Engineer: A phenylalanine stands out on the target helix at this site, beside loops carrying serines and aspartates. What are the molecules?

Analyst: The target is a bacterial DUF302 domain-containing protein, and the binder is a helical minibinder of 89 residues. Every structure and outcome here is a prediction, not a measurement.

Engineer: The target sequence is: MNYGHKKVVSDNMEFAEKNLREVLMQNGFGVITEINIKEKLEEKLGVDFIHYKILGSCHPPSAFESLKIELDVGMLLPCNFVLWDNGDGSTTIATLKASNLLSVLENRNLDSVGLKVDKLITSVMNSI

The starting binder is: SIDEQIEREIEEAERKMAKLQPIIDGYRGKIRKVRRAIRATSSPVTIAKLERKKKRITKPVYKVQKKRHKHRERQFELMRLRAARQAAQ

Modelled complex:
Amino acid sequence: MNYGHKKVVSDNMEFAEKNLREVLMQNGFGVITEINIKEKLEEKLGVDFIHYKILGSCHPPSAFESLKIELDVGMLLPCNFVLWDNGDGSTTIATLKASNLLSVLENRNLDSVGLKVDKLITSVMNSI
Amino acid sequence: SIDEQIEREIEEAERKMAKLQPIIDGYRGKIRKVRRAIRATSSPVTIAKLERKKKRITKPVYKVQKKRHKHRERQFELMRLRAARQAAQ
């Protein structure tokens, strides 16, 4: 897909998340937010949903660089990685390209940091 | 050398994970077949029976996935050691 990365891994949600967190850390990302969508939907609406998590990750040097260029970047942070249970023993992991996300702001001064983060995100997605 | 040994152990962990992959794929194929059968019926009794079958297949999948994950954790430990040695050079 043009706007991001999507990969099916042969791990259940538990192991897929553990692996993603480790690979993120190895590439300089920290996970700073976590949303358990299944739990939230059960809590708020009383409905059953597939296991689905959003992990908000941050690469601090790139976040600092981008915020120095353009404070509006905060509306797009953190870089979300989503995981969902496919129901067959596998998990889908997906994320956007940083350059695509940042392009919404139409500020060419962000292009360089976007491409640097894209390389890091590609490394993460190749390692999971 | 120590660095060459680390690389060999990383590759060995990869080979051990690769040996478990066909076993996982086989179970996943069985799960997908049961899911298709569930979608093909509206009978609550048949759905309940098929859900129990899916649950029985899921237990062995978890066990093999857990075994593969232990090899993945070993590989991550080795990669952290490699990175620390590279930073010290």
């Amino acid at each position: 897909m043009n706007y991001g990365h999507k990969k099916v891994v042969s791990d259940n949600m538990e192991f897929a998340e553990k692996n993603l967190r480790e690979v993120l850390m190895q590439n300089g990302f920290g996970v700073i937010t976590e949303i358990n969508i299944k739990e939230k939907l059960e809590e708020k609406l009383g409905v059953d949903f597939i296991h689905y998590k959003i992990l908000g990750s941050c690469h601090p040097p790139s976040a600092f660089e981008s915020l120095k260029i353009e404070l509006d970047v905060g509306m797009l942070l953190p870089c979300n990685f989503v995981l969902w249970d496919n129901g067959d023993g596998s998990t889908t992991i997906a994320t956007l390209k940083a350059s695509n996300l940042l392009s919404v702001l139409e500020n060419r001064n962000l292009d360089s940091v976007g491409l640097k983060v894209d390389k890091l995100i590609t490394s993460v997605m190749n390692s999971i | 050398s120590i660095d060459e040994q680390i690389e060999r152990e990383i590759e060995e962990a990869e080979r051990k994970m690769a040996k478990l992959q066909p076993i996982i794929d086989g179970y996943r194929g069985k799960i997908r077949k049961v899911r298709r059968a569930i979608r093909a019926t509206s009978s609550p009794v048949t759905i309940a029976k098929l859900e129990r079958k899916k649950k029985r297949i899921t237990k062995p999948v978890y066990k093999v996935q857990k075994k593969r994950h232990k090899h993945r954790e070993r590989q991550f430990e080795l990669m952290r050691l490699r990175a620390a040695r590279q930073a010290a050079q």

What about swapping binder isoleucine 24 to arginine? It grazes target Ser10.

Analyst: Predicted binding is far weaker. Arg24 hydrogen-bonds to Ser10, but binder Arg28 loses target Gly89 and its hydrogen bond to Ser90. The newcomer may crowd its neighbour.

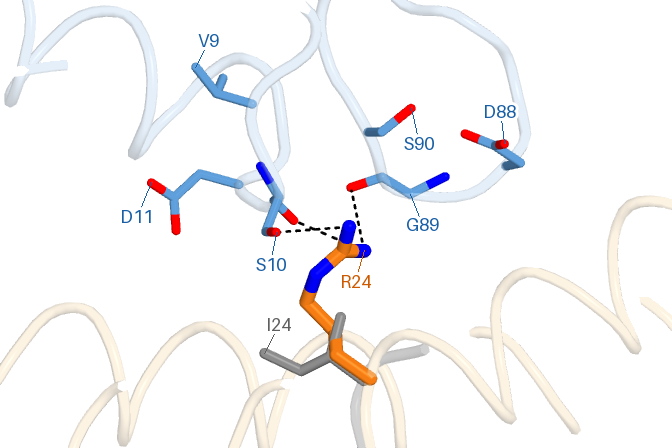
Isoleucine 24 to arginine near Ser10 and Ser90, with the old side chain gray, the new one orange and target residues blue. The close-ups each come from a single predicted structure, whose polar contacts are dashed; some don't hold up in repeat predictions, and the text doesn't count them.

Engineer: And isoleucine 31 to threonine with arginine 68 to threonine? Ile31 rests against target Asp88; Arg68 bonds to target Ser10 and Asp11.

Analyst: That variant ranks worse. Thr31 still meets Asp88, but Thr68 reaches nothing, and binder Arg28 again loosens. The lost salt bridge to Asp11 is a plausible cause, though neither swap is isolated.

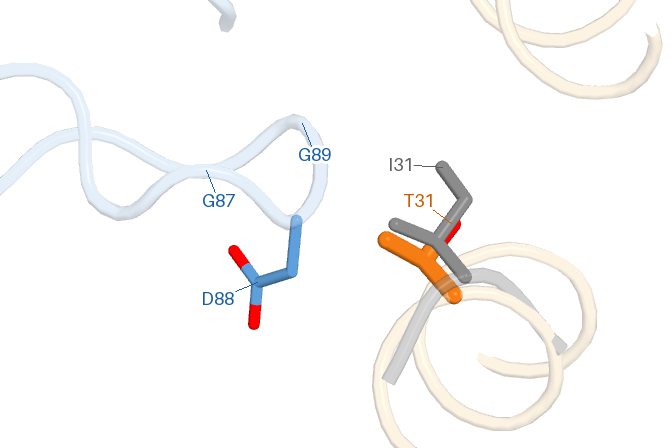
Isoleucine 31 to threonine near target Asp88.

Engineer: Phenylalanine 76 to arginine, plus methionine 79 to arginine? The ring covers target Asn19, Glu22 and Val23, while Met79 brushes Gln26.

Analyst: Predicted affinity is about the same. Arg76 hydrogen-bonds to Asn19 and lies against Glu22, and Arg79 makes no lasting contact. Polar bonding may offset the lost ring.

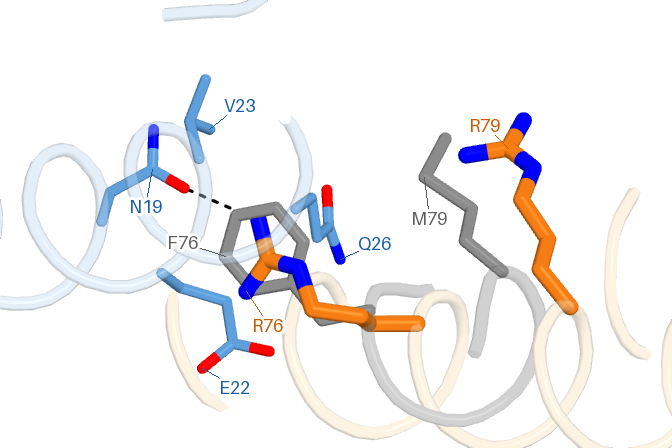
Phenylalanine 76 and methionine 79 to arginine, near target Asn19, Glu22 and Gln26.

Engineer: Suppose it is phenylalanine 76 to proline, with arginine 35 to tyrosine? Arg35 bonds to the backbone of target Asn86 and touches Gly87.

Analyst: The pair ranks far worse. Tyr35 loses that loop, and Pro76 touches target Glu22 and Gln26 but leaves Asn19 and Val23. The missing bond or a proline-distorted helix could be responsible.

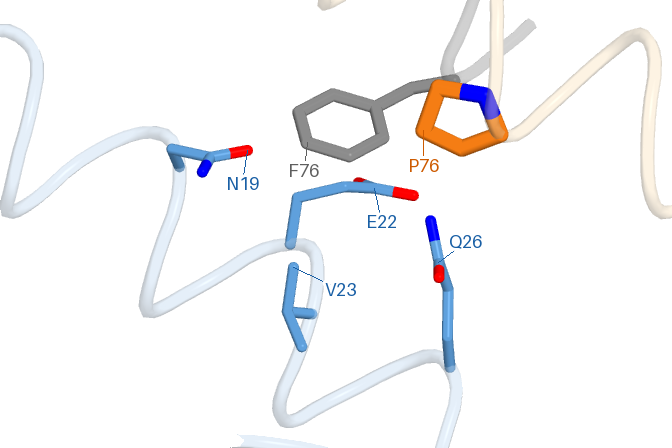
Phenylalanine 76 to proline near target Glu22 and Gln26.

Engineer: Alanine 88 to asparagine, at a binder position clear of the target?

Analyst: Its rank is essentially unchanged. Asn88 makes no contact either, as expected near the binder's tail.

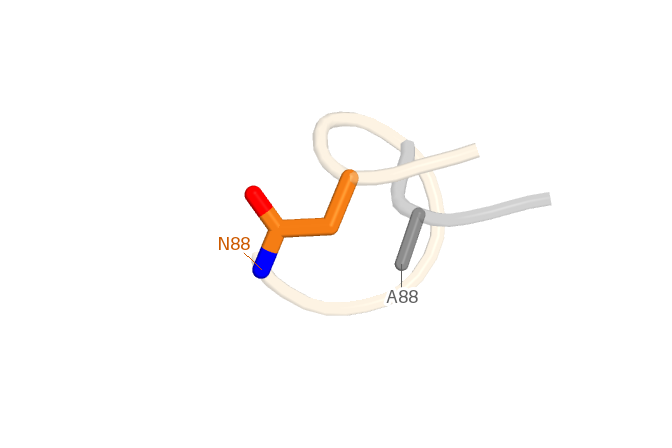
Alanine 88 to asparagine, with no target residue nearby.

Engineer: Arginine 32 forms a salt bridge with target Asp88. What about arginine 32 to threonine?

Analyst: Predicted binding holds about level. Thr32 only skims Asp88, so the bridge seems dispensable, perhaps because binder Arg28 also pairs with that aspartate.

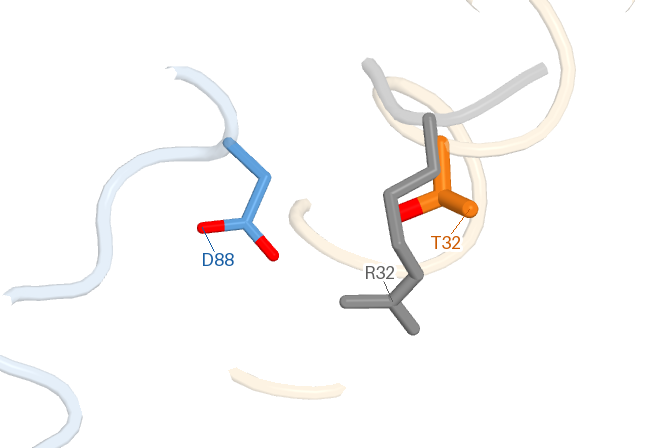
Arginine 32 to threonine beside target Asp88.

Engineer: Arginine 72 to leucine? The arginine hardly reaches target Asn19.

Analyst: Predicted affinity is far lower, and the complex has no reliable arrangement. So faint a contact doesn't explain that, though a greasy side chain may suit these polar surroundings poorly.

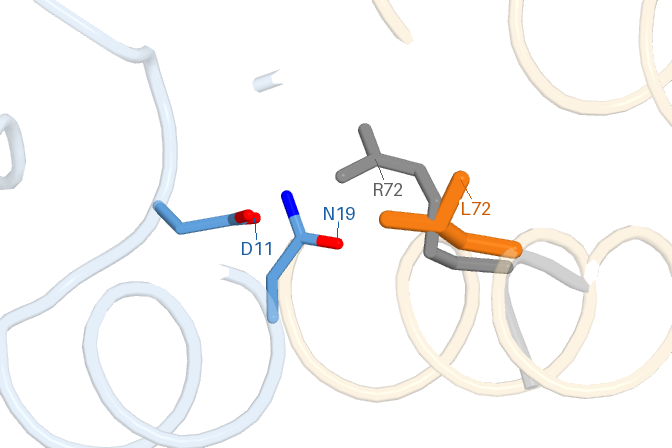
Arginine 72 to leucine near target Asp11 and Asn19.

Engineer: Glutamine 65 to arginine? Gln65 bonds to the backbones of target Ser10 and Gly89 and nestles against Asp11 and Phe15.

Analyst: It ranks far worse, with the binder's placement uncertain. Glutamine's amide can both donate and accept hydrogen bonds, and probably fits between the loops as the longer, charged arginine cannot.

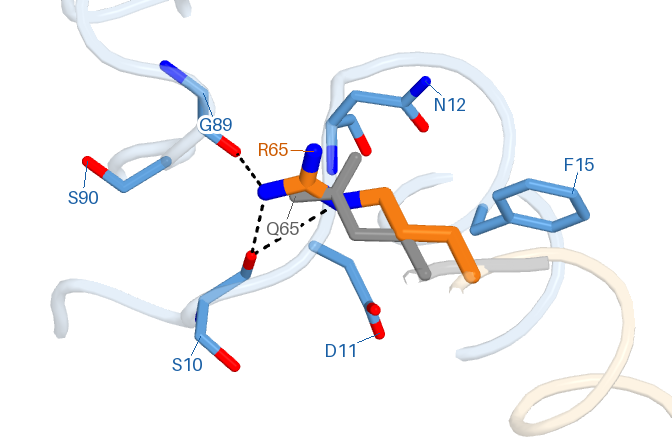
Glutamine 65 to arginine among target Ser10, Asp11, Phe15 and Gly89.

Engineer: Proline 60 to alanine together with glutamine 86 to glutamate? Neither touches the target.

Analyst: Predicted binding is stronger, and this becomes the current lead. The new residues make no contacts either. Removing a proline may steady the binder's second helix, but the swaps can't be credited separately.

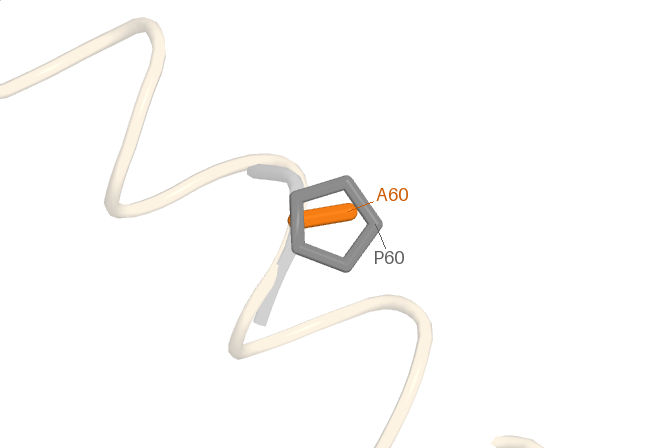
Proline 60 to alanine, with no target residue nearby.

Engineer: On that background, arginine 28 to histidine and arginine 72 to methionine? Arg28 engages target Asp88, Gly89 and Ser90; Arg72 now leans on Asn19.

Analyst: Predicted affinity is far lower, with no dependable docking. Histidine lacks arginine's reach and steady charge, but losing Arg72 might suffice alone.

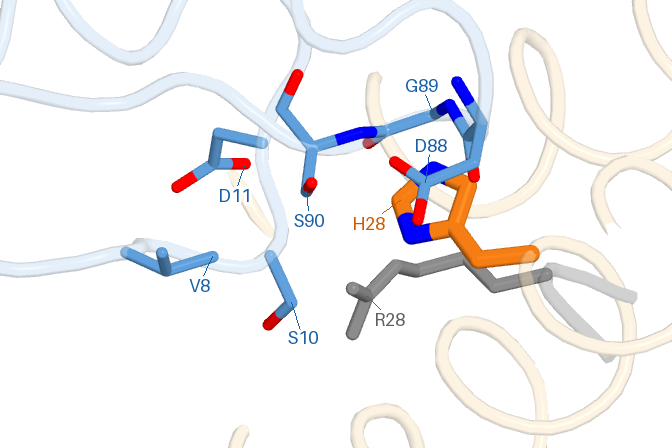
Arginine 28 to histidine near target Asp88 and Ser90, overlaid on the earlier design's pose.

Engineer: Valine 61 to leucine? The valine has no regular target contact.

Analyst: This ranks better and takes over as the current lead. Leu61 just reaches target Asp88 and Gly89, and binder Arg28 gains packing against Asp88. Leucine may fill space beside the loop, and it generally favours helices more than valine does.

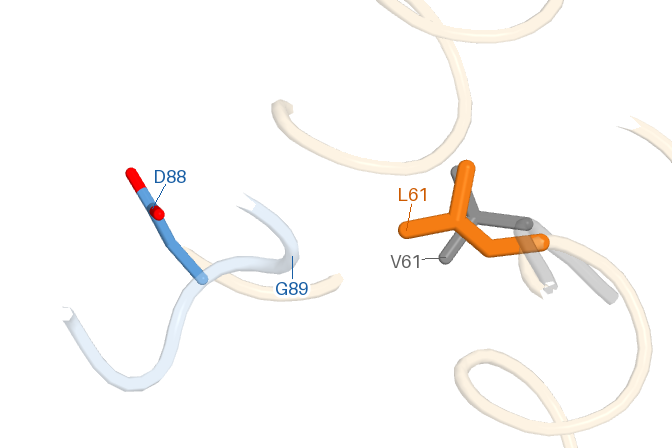
Valine 61 to leucine beside target Asp88 and Gly89.

Engineer: Arginine 28 to lysine with glutamine 65 to alanine? Arg28 holds the target's Asp88 loop, and Gln65 links it with the Ser10 loop.

Analyst: Predicted binding is much weaker. Lys28 turns to Ser10, abandoning Asp88 and Ser90, while Ala65 keeps only target Phe15. Binder Arg68 also loses its bonds to Ser10. The polar network appears to unravel, through either swap or both.

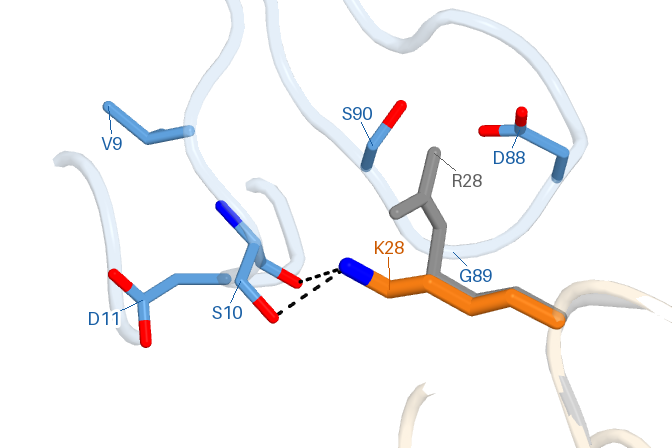
Arginine 28 to lysine near target Ser10, Asp88 and Gly89.

Engineer: Glutamine 5 to glutamate and glutamate 14 to lysine, both away from the interface?

Analyst: Predicted affinity barely moves. Both binder positions stay out of contact, which probably explains the tolerance.

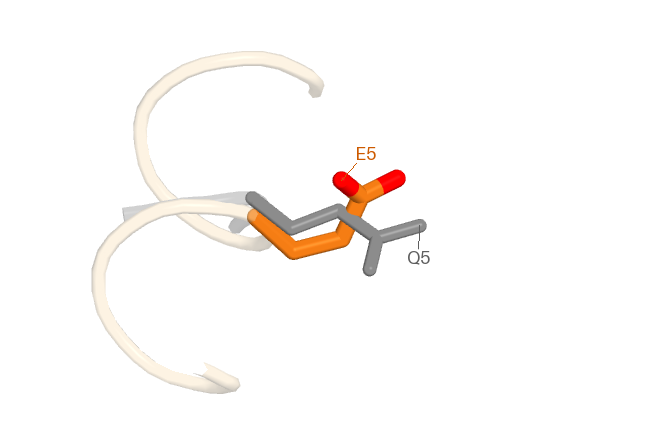
Glutamine 5 to glutamate, with no target residue nearby.

Engineer: Glutamine 21 to histidine, where the glutamine hydrogen-bonds to target Ser10?

Analyst: It ranks about even with the current lead. His21 merely brushes Ser10, suggesting that this bond contributes little.

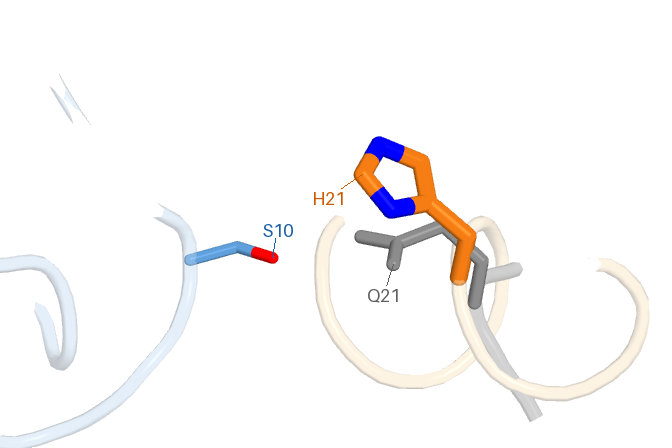
Glutamine 21 to histidine beside target Ser10.

Engineer: Arginine 68 to proline? Arg68 hydrogen-bonds to target Ser10 and pairs with Asp11.

Analyst: Predicted binding is far weaker. Pro68 contacts nothing, binder Gln65 shifts from target Asp11 to Asn12, and binder Arg28 loses packing. Proline removes the charge and probably disturbs the helix too.

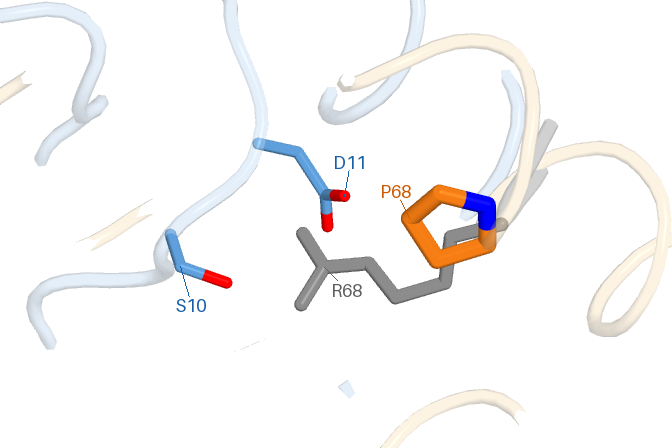
Arginine 68 to proline near target Ser10 and Asp11.

Engineer: And arginine 68 to lysine, starting from those same contacts?

Analyst: Predicted affinity is much the same. Lys68 loses the backbone bond but keeps a hydrogen bond to target Ser10 and the bridge to Asp11. Alongside threonine and proline, this suggests that a long, positive side chain is what matters.

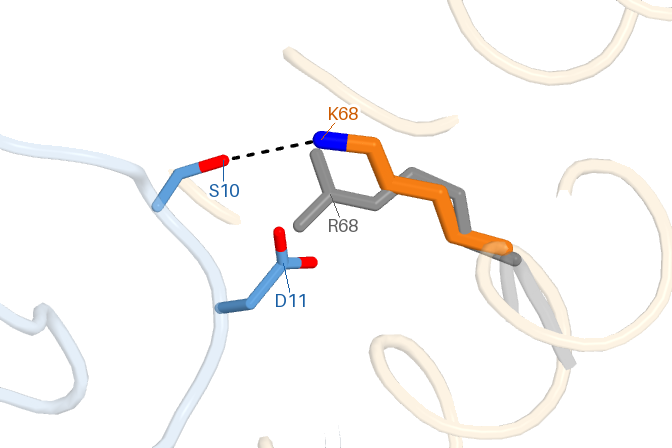
Arginine 68 to lysine near target Ser10 and Asp11.

Engineer: Glutamine 65 to methionine with histidine 69 to valine? Gln65 bonds to both target loops; His69 lies against target Phe15 and Lys18 and bonds to Asn19.

Analyst: The variant ranks far worse. Met65 packs between the loops without the backbone bonds, and Val69 retains only Phe15. Packing apparently cannot replace the polar contacts, though each swap's share is unknown.

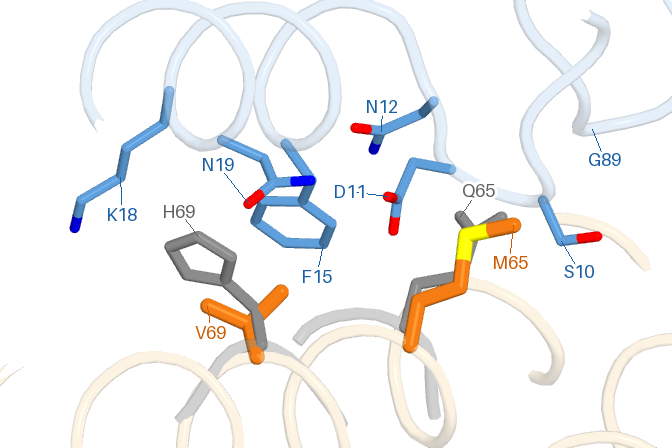
Glutamine 65 to methionine and histidine 69 to valine, near target Ser10, Phe15 and Asn19.

Engineer: Arginine 80 to phenylalanine? Arg80 forms a salt bridge with target Glu22.

Analyst: Predicted affinity is lower. Phe80 finds no partner, and binder His69 loses its contact with target Lys18 and its bond to Asn19. The bridge may help seat this end of the helix.

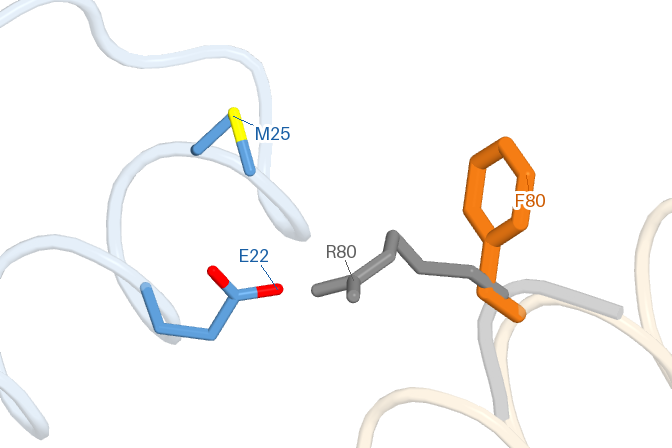
Arginine 80 to phenylalanine near target Glu22 and Met25.

Engineer: Arginine 72 to tyrosine, where the arginine rests on target Asn19?

Analyst: Predicted binding is far weaker, and no trustworthy complex emerges. Leucine, methionine and tyrosine all remove the charge, so attraction to nearby target Asp11 may matter, although the current lead shows no such bridge.

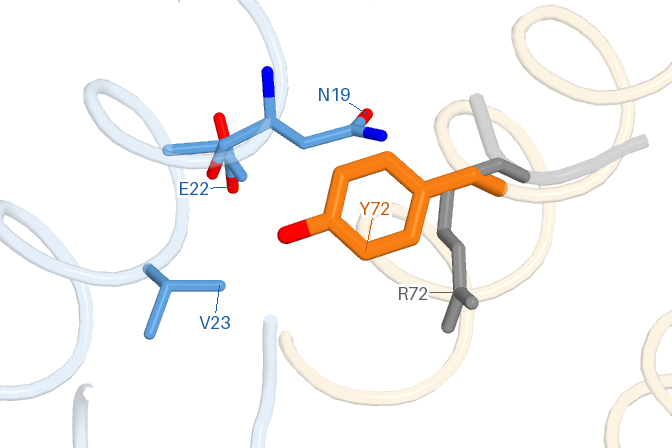
Arginine 72 to tyrosine near target Asn19 and Glu22, overlaid on the earlier design's pose.

Engineer: Which design comes out best overall?

Analyst: The one carrying proline 60 to alanine, glutamine 86 to glutamate and valine 61 to leucine. It ranks far better than the start, with a confidently predicted interface.

Its sequence is: SIDEQIEREIEEAERKMAKLQPIIDGYRGKIRKVRRAIRATSSPVTIAKLERKKKRITKALYKVQKKRHKHRERQFELMRLRAAREAAQ

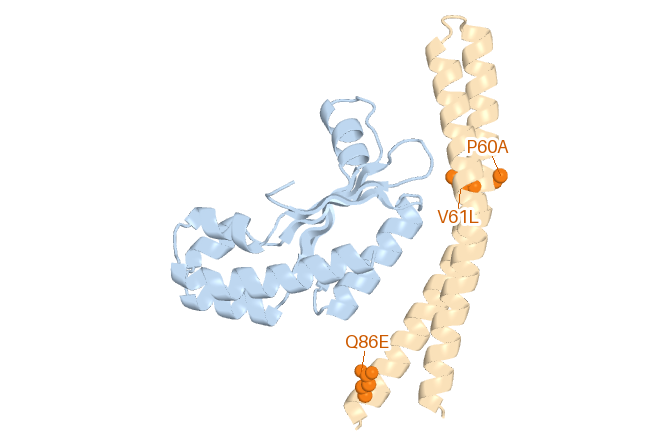
The final complex, with the target pale blue, the binder pale orange and the changed side chains as orange spheres.

Engineer: So what does this target want from a binder?

Analyst: The predictions favour a polar grip on its loops: glutamine at binder position 65 for the Ser10 and Gly89 backbones, arginine or lysine at 68 for Asp11, and probably arginine at 28 for Asp88 and Ser90, though that position only changes in paired swaps. Along the target helix, they favour arginine at 72 near Asn19 and at 80 for Glu22. Binder Tyr62, Lys66 and His69 surround target Phe15, but their individual worth is untested.

Helix-friendly residues at binder positions 60 and 61 look helpful, while 21 and 32 tolerate the swaps tried. The predictions argue against prolines in the second helix, arginine at 24 or 65, and trading the key charged or hydrogen-bonding side chains for hydrophobic ones.